# Design review: a minibinder against a bacterial DUF3237 domain-containing protein

Target sequence: MVLGEYQITAGPLEMTIAGNTIFPDPETTGVGTIYAGPLNDFMVTMVPPIPDWRLVETDRMQPDWYWDAAPSGSNGPGFFISSNDLEIVTACTIREMPRFIGSFQTQAQDGTPLDHTIRLVMAWRGSLIGSWRFTAQTPNGAISGLRYVIFERTTP

Starting binder: MKIIKDYPVHFINKDGEKKIYLVDGIISRDEKGRKKIKILSLKPEEGEPNEEEIEIIRLMLDIAVQVFPEP

Predicted starting complex, target first:
């Protein structure tokens, strides 16, 4: 059900540091693969140098989320799907949908570590939607970033 | 390798002022496959450049290219 190849749509990227905000990357697309993990979990392959990372189903009763966190100040086309809109379309409460989390680290060119968290909800069969957040610590302060993501399975 | 020209980056400074900076540059990969951006030009679409903002934008662009989902 979750396994397969995916087209990944990433929404506009919002990044902040010390009260400044930039939107350096508009909506774009990529590819990935979700495959069986060794511990009854899943693994995800995306674009190098992102390492393969574990995707783990989480407790649906946690109300901890995230995608109502559409980029602040974003009013243009490509605004994120809100939890309210998703509940209308699926006729399900967001707490009843299967949800997943993954974390991994990458490095910027200067070696600065980026700590990533991706949270996904299965809105429809073959469709996972959610958020991609990251943080990085720099001499100028902490950078945080956020964009929504949509994984749409391309294999039967 | 990807060449960008007059690529608009929306910026909101800490006072809430909205600006657009235009970026000319080259996106490539290093020996370890990490994306990097060589910025050839970074200037505001309108008005006078602000050196502090330019340094912030350079830093953030170096980080941002790492999260692009494209190959």
């Amino acid at each position: 059900m979750v396994l397969g190849e995916y087209q990944i749509t990433a929404g506009p990227l919002e990044m902040t540091i010390a009260g400044n905000t930039i939107f350096p990357d508009p909506e774009t697309t990529g590819v990935g693969t979700i495959y069986a993990g060794p511990l009854n979990d899943f693994m995800v392959t995306m674009v190098p140098p992102i390492p393969d990372w574990r995707l783990v189903e989480t407790d649906r009763m946690q109300p901890d989320w995230y995608w109502d966190a559409a980029p602040s100040g974003s009013n243009g086309p490509g605004f994120f799907i809100s939890s309210n809109d998703l509940e209308i379309v699926t006729a399900c409460t967001i707490r009843e949908m299967p949800r997943f989390i993954g974390s991994f680290q990458t490095q910027a060119q200067d070696g600065t570590p980026l700590d990533h968290t991706i949270r996904l909800v299965m809105a429809w069969r073959g469709s996972l939607i959610g958020s991609w957040r990251f943080t990085a610590q720099t001499p100028n302060g902490a950078i945080s970033g956020l964009r929504y993501v949509i994984f749409e399975r391309t294999t039967p | 390798m990807k060449i960008i020209k007059d690529y608009p980056v929306h910026f909101i400074n800490k006072d809430g002022e909205k600006k657009i900076y235009l970026v000319d540059g080259i996106i490539s990969r290093d020996e370890k496959g990490r994306k990097k951006i060589k910025i050839l030009s970074l200037k505001p679409e309108e008005g006078e450049p602000n050196e502090e903002e330019i340094e912030i934008i350079r830093l953030m662009l170096d980080i941002a290219v790492q999260v692009f989902p494209e190959p």

All structures and binding changes described here were computed, and none was checked by measurement.

## Step 1: I63L/P69E

On a first pass, I63L/P69E was predicted to hurt binding. The binder's helical Ile63 had nestled among target Met15, Leu114, Phe134 and Ile143, whereas leucine only grazed that region, suggesting a poorer fit. Glu69 moved from target Ala10 and Thr28 to Pro49 and Ile50, and binder Tyr7 lost its hydrogen bond. The starting binder remained the parent sequence.

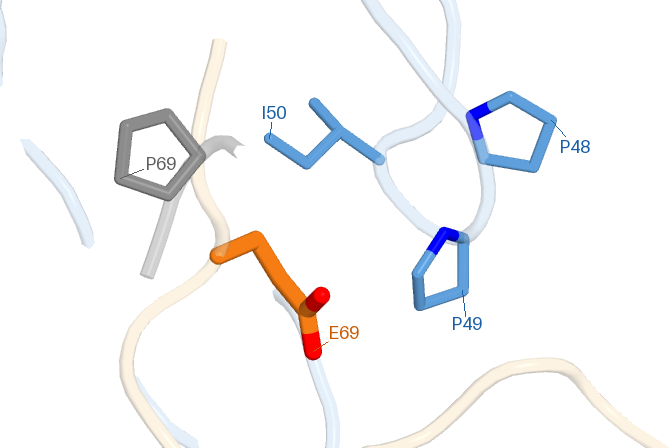
P69E near target Pro48, Pro49 and Ile50, with the old binder overlaid on the new pose; in close-ups the old side chain is gray, the new one orange and the target blue. Only one of the repeated predictions is pictured each time, with dashes for its possible hydrogen bonds; the text counts only contacts that most of the models share.

## Step 2: K36R/M60F

With K36R/M60F, predicted engagement was severely impaired, and the pair was dropped. No reliable complex emerged. Binder Lys36 had rested against target Gln109, and Met60 against Met15, Thr16, Ile17 and Ile22. A rigid ring may not fit where flexible methionine did, though the edits were not separated.

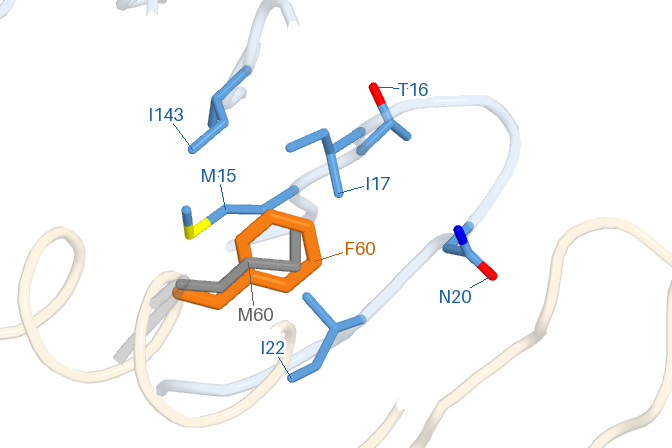
M60F with target Met15, Thr16, Ile17, Asn20, Ile22 and Ile143.

## Step 3: F11W/I12M

The F11W/I12M variant lost predicted affinity and was set aside. In the binder's second strand, Trp11 added target Ile22 to the existing Asn20 contact, and Met12 kept the backbone pairing with target Thr21 while adding packing there. However, binder Ile56 lost target Asn20 and binder Val67 lost Leu13, so the extra bulk may have unsettled other contacts.

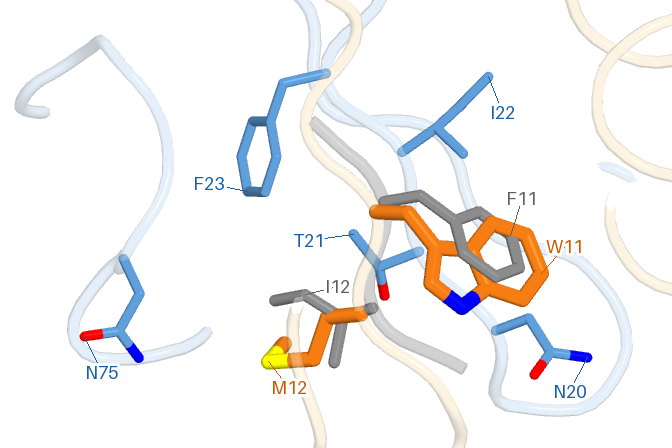
F11W and I12M with target Asn20, Thr21, Ile22 and Phe23.

## Step 4: I12A/A64M

Compared with the parent sequence, I12A/A64M produced far looser predicted binding and was discarded. It could not be placed dependably on the target. The binder's small Ala64 had sat against target Met15 and Pro24, where methionine may lack room. Alanine also favors strands less than isoleucine, which could have weakened position 12's pairing with target Thr21.

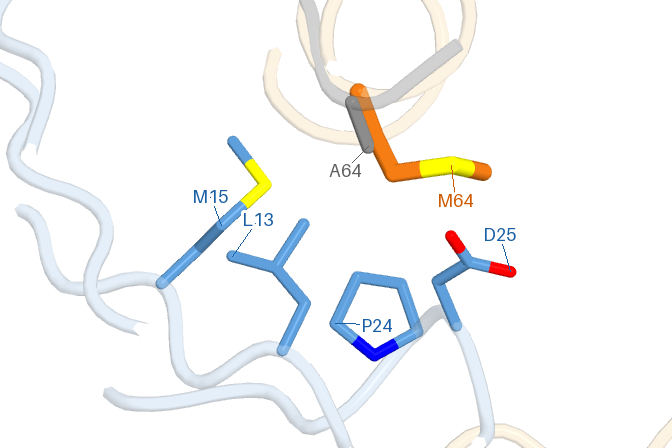
A64M with target Leu13, Met15, Pro24 and Asp25.

## Step 5: Y7V/N13L

Predicted binding after Y7V/N13L was much weaker, and neither edit was kept. Binder Tyr7 had hydrogen-bonded to the backbone of target Pro24 and leaned on Pro26, while binder Asn13 only brushed target Gly19 and Asn20. Without a trustworthy model of the complex, the cause remained open.

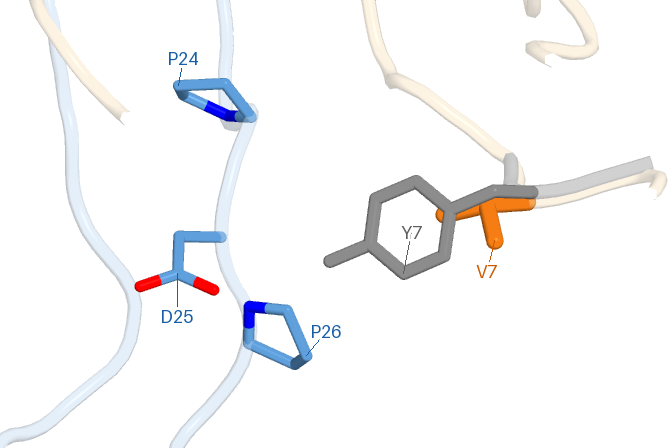
Y7V with target Pro24, Asp25 and Pro26.

## Step 6: F11A/L61Y

After F11A/L61Y, the binder was predicted to hold the target more loosely than the parent sequence, which stayed in place. Ala11 gave up the ring's contact with target Asn20. Tyr61 gained a hydrogen bond to the backbone of target Pro24, but binder Tyr7 lost its own, making this an exchange. Binder Lys14's bond to target Asn20 and Ile63's contact with Phe134 also disappeared.

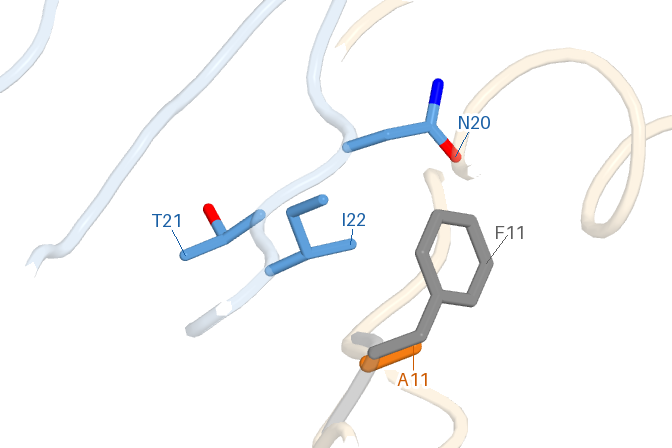
F11A with target Asn20, Thr21 and Ile22.

## Step 7: F68M/E70W

F68M/E70W appeared to help predicted binding and became the parent sequence. In the binder's tail, Met68 lay against target Asp25 as phenylalanine had. Glu70 had hardly reached the target, whereas tryptophan spread across its Ile8, Ala10, Thr28, Thr29, Gly30 and Val47. Covering that surface was one plausible benefit, but the methionine could also have contributed.

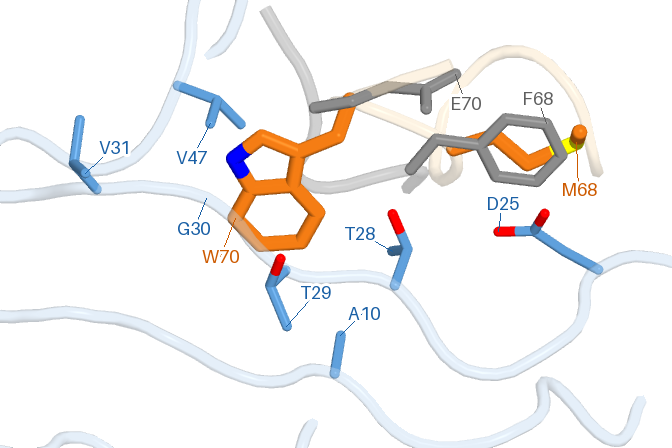
F68M and E70W with target Ala10, Asp25, Thr28, Thr29, Gly30 and Val47.

## Step 8: F11Y/K14G

With F11Y/K14G, modelled engagement was impaired, so the pair was dropped. Tyr11 retained contact with target Asn20 and Ile22 and added a hydrogen bond to Asn20. Gly14, however, lost lysine's packing against target Gly19 and its backbone bond to Asn20. A more flexible binder loop may have outweighed the new bond.

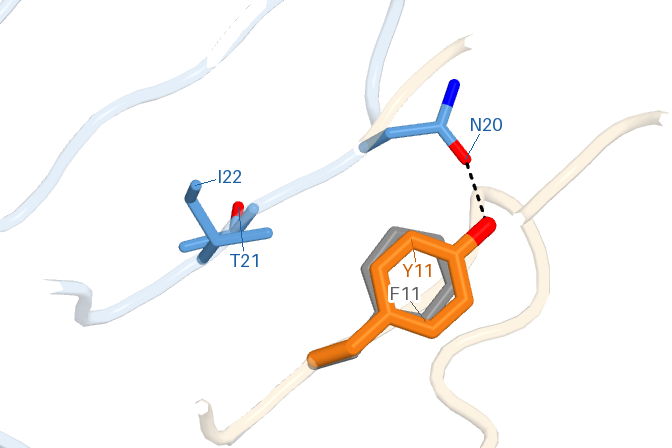
F11Y with target Asn20, Thr21 and Ile22.

## Step 9: H10K/W70E

The H10K/W70E variant roughly kept its predicted affinity and did not replace the parent sequence. Lys10 preserved the backbone pairing and packing with target Phe23. Glu70 surrendered the broad tryptophan footprint and merely skimmed target Pro48. Unless lysine compensated, that footprint mattered less than it looked, and Met68 may have contributed to the gain in step 7.

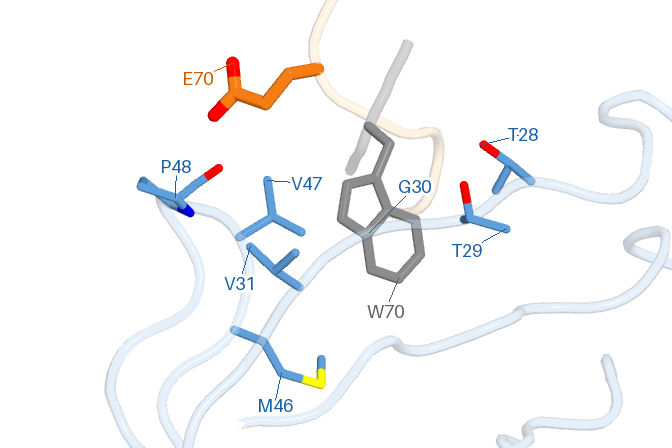
W70E with target Thr28, Thr29, Gly30, Val47 and Pro48.

## Step 10: N13E/P69K

Relative to the parent sequence, N13E/P69K produced looser predicted binding and was not kept. Lys69 traded proline's nonpolar contacts with target Val47 and Trp132 for a hydrogen bond to the Thr29 backbone. Glu13 remained peripheral, but neighboring binder Lys14 lost its bond to target Asn20, hinting at a disturbed loop.

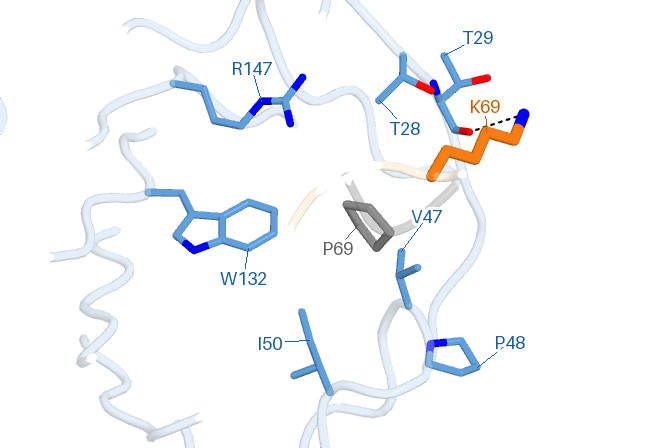
P69K with target Thr28, Thr29, Val47 and Trp132.

## Step 11: P69S/P71N

Predicted binding after P69S/P71N was stronger, and both edits were carried forward. The contacts did not explain the gain. Ser69 only grazed target Asp25, Thr28 and Val47, and binder position 71 made no lasting contact before or after. Removing the prolines may have let the tail settle more comfortably.

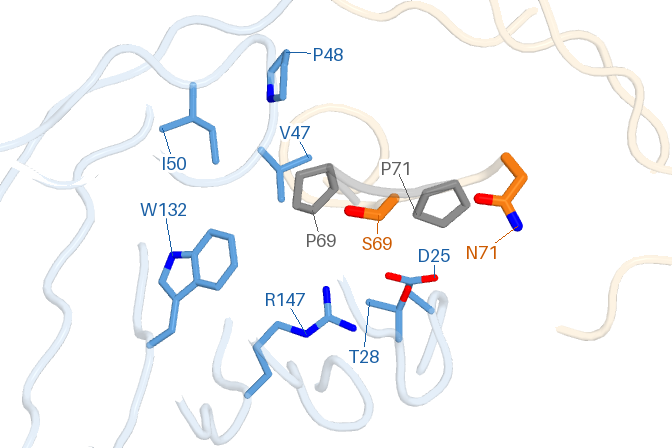
P69S and P71N with target Asp25, Thr28, Val47 and Trp132.

## Step 12: H10L/W70D

After H10L/W70D, the binder was predicted to hold on more tightly than the parent sequence, which it replaced. Leu10 kept the backbone pairing and packing with target Phe23, whose ring plausibly suits a nonpolar neighbor. Binder Trp70 had by then only faint contact with target Pro24, while Asp70 rested against Pro49. Neither edit could be credited alone.

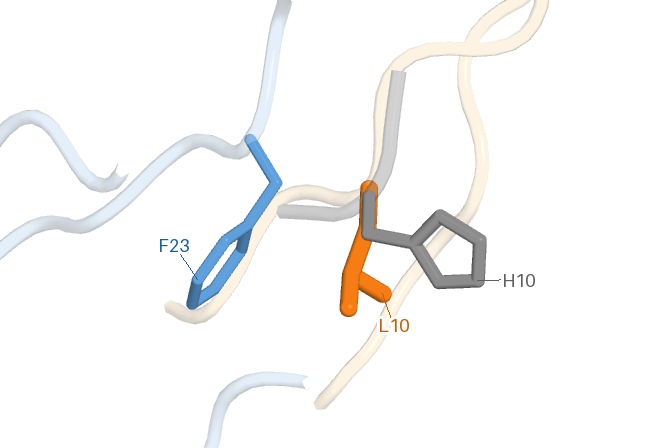
H10L with target Phe23.

## Step 13: R34L/V67Y

R34L/V67Y appeared to hurt predicted binding badly and was discarded. Leu34 lost arginine's hydrogen bond to the backbone of target Gln109. Tyr67 reached further among target Leu13, Leu114, His116, Trp132 and Phe134 and bonded to His116, but lost valine's backbone bond to Arg147. Binder Ile63 and Gln66 also shed contacts, suggesting that the ring displaced the helix.

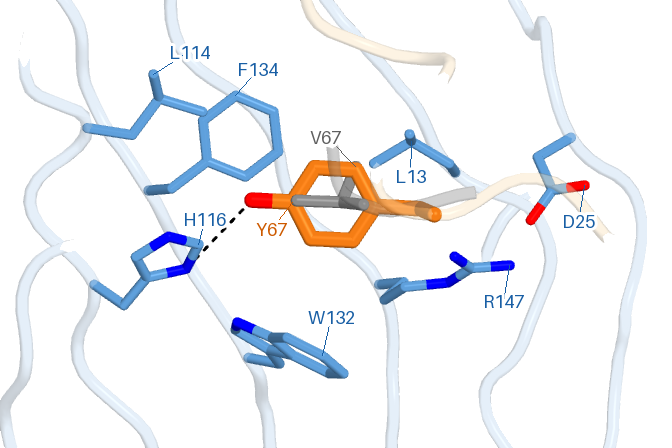
V67Y with target Leu13, Leu114, His116, Trp132, Phe134 and Arg147.

## Step 14: D62P/N71V

With D62P/N71V, predicted engagement was essentially preserved, and the parent sequence stood. Binder position 62 stayed at the fringe of target Ala108, and position 71 still had no stable partner. Proline often disrupts helices, yet here the helix contacts merely shuffled, with target Ile143 passing from binder Leu59 to Met60.

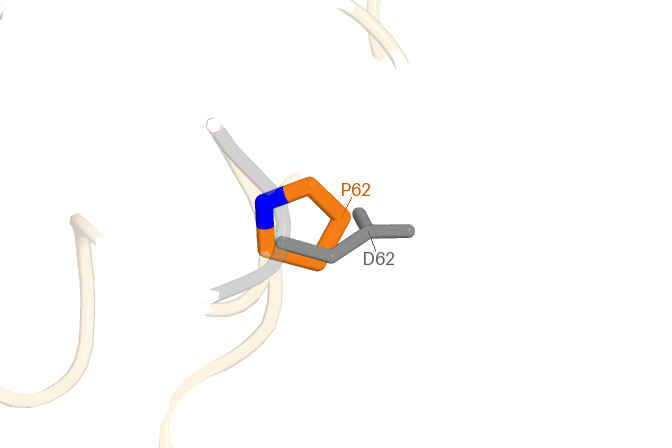
D62P, with no target residue near enough to draw.

## Step 15: K14E/M68D

The K14E/M68D variant lost a great deal of predicted affinity and was dropped. Asp68 put a negative charge beside target Asp25, where methionine had packed, making repulsion a likely contributor. Glu14 still touched target Gly19 but lost the backbone bond to Asn20, and binder Arg34 lost its bond to target Gln109.

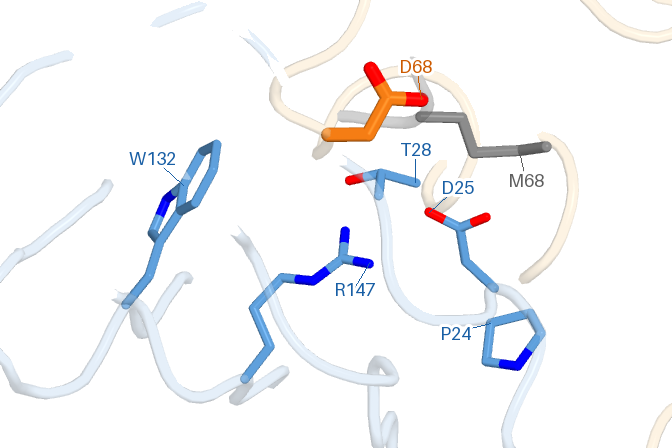
M68D with target Pro24, Asp25, Thr28, Trp132 and Arg147.

## Step 16: K35N/S69R

Compared with the parent sequence, K35N/S69R produced about equivalent predicted binding and was not adopted. Asn35 picked up target Pro49, and Arg69 left target Thr28 for Ile8 and Gly30, bonding to the Ile8 backbone. Binder Arg34 lost its bond to target Gln109, so gains and losses may have cancelled.

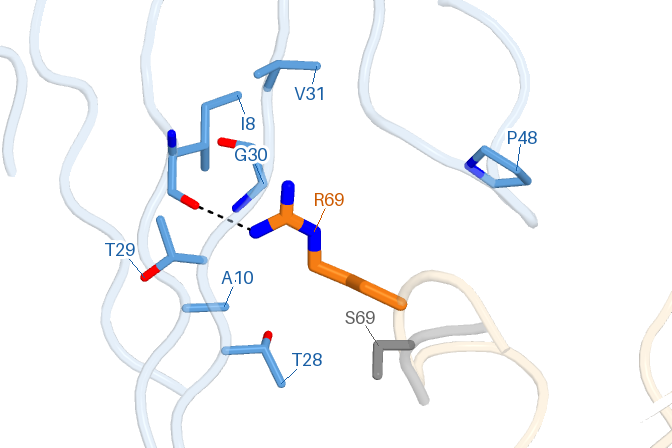
S69R with target Ile8, Ala10, Thr28 and Gly30.

## Step 17: I12K/I56E

Predicted binding after I12K/I56E was much weaker, and the pair was discarded. Lys12 kept the backbone pairing with target Thr21. Glu56, in the helix, replaced packing against target Asn20 with a hydrogen bond and met Ile17, while binder Arg34 again lost its bond to target Gln109. Shielding a charge from water beside Ile17 may have cost more than the new bond returned.

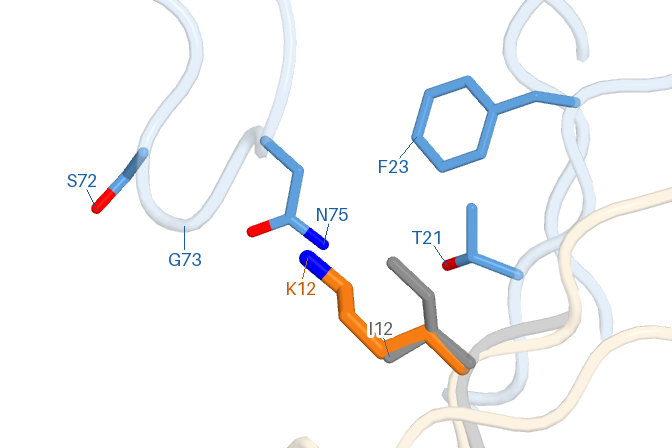
I12K with target Thr21, Phe23 and Asn75.

## Step 18: Y7R/N13I

After Y7R/N13I, the binder was predicted to hold on far more loosely than the parent sequence, which was retained. Arg7 kept the bond to the backbone of target Pro24 and formed a salt bridge with Asp25. Ile13 remained marginal, but binder Lys14 and Ile56 both lost their hold on target Asn20. As in step 5, a hydrophobic residue at binder position 13 accompanied a large predicted loss.

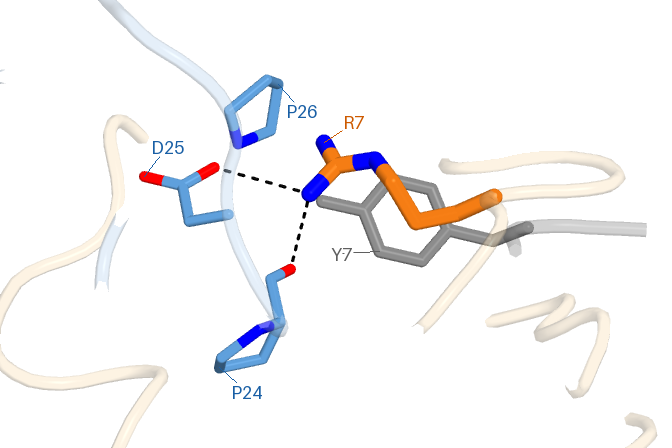
Y7R with target Pro24, Asp25 and Pro26.

## Step 19: Y7L/K32D

Y7L/K32D appeared neutral for predicted binding and was not carried forward. Leu7 lost the hydrogen bond and only skimmed target Pro24 and Pro26, while binder position 32 stayed clear of the target. Tyrosine's bond therefore seemed dispensable, which shifted suspicion for steps 5 and 18 toward the Asn13 edits, without isolating them.

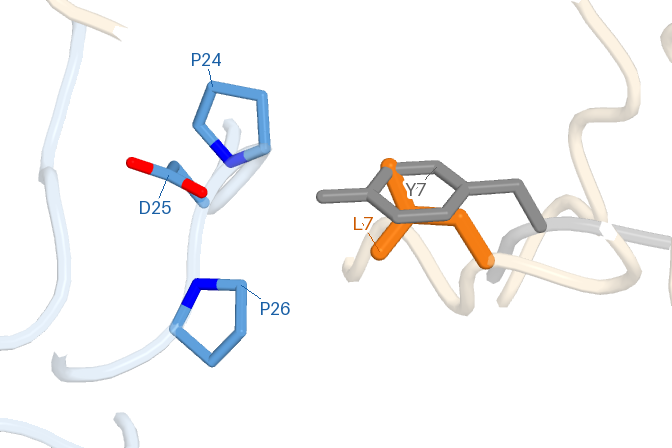
Y7L with target Pro24, Asp25 and Pro26.

## The final design and what the target favors

The best design came from step 12. It differed from the start by H10L/F68M/P69S/E70D/P71N, had a confidently modelled interface, and was predicted to bind far better.

Final binder: MKIIKDYPVLFINKDGEKKIYLVDGIISRDEKGRKKIKILSLKPEEGEPNEEEIEIIRLMLDIAVQVMSDN

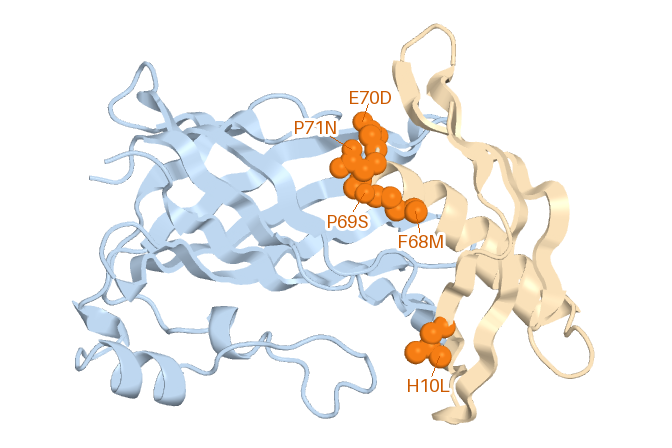
The final complex, with the target pale blue, the binder pale orange and side chains changed from the start as orange spheres.

The predictions favored a binder strand paired with the target's, joining the backbones of binder positions 10 and 12 to target Phe23 and Thr21. Position 10 accepted several side chains, with leucine in the best design. Phe11, Ile12, Asn13 and Lys14, alongside target Gly19 to Ile22, were best left alone: every variant that changed one fared worse, though always with a second edit present.

They also favored a closely fitted, mostly nonpolar helix face. Binder Leu59, Met60, Ile63 and Val67 covered target Met15, Ile17, Ile22, Leu114, Trp132, Phe134 and Ile143, flanked by binder Ile56 and the small Ala64. Binder Arg34 and Lys36 met target Gln109. In the tail, uncharged Met68 suited target Asp25, and the best design had small polar residues at binder positions 69 to 71. Binder positions 32, 62 and 71 appeared tolerant.

Within the limits of paired edits, the predictions argued against added bulk at binder positions 60, 64 and 67, charge at 56, hydrophobic residues at 13, and an acid at 68. New hydrogen bonds and salt bridges did not pay off in variants that disturbed the existing fit.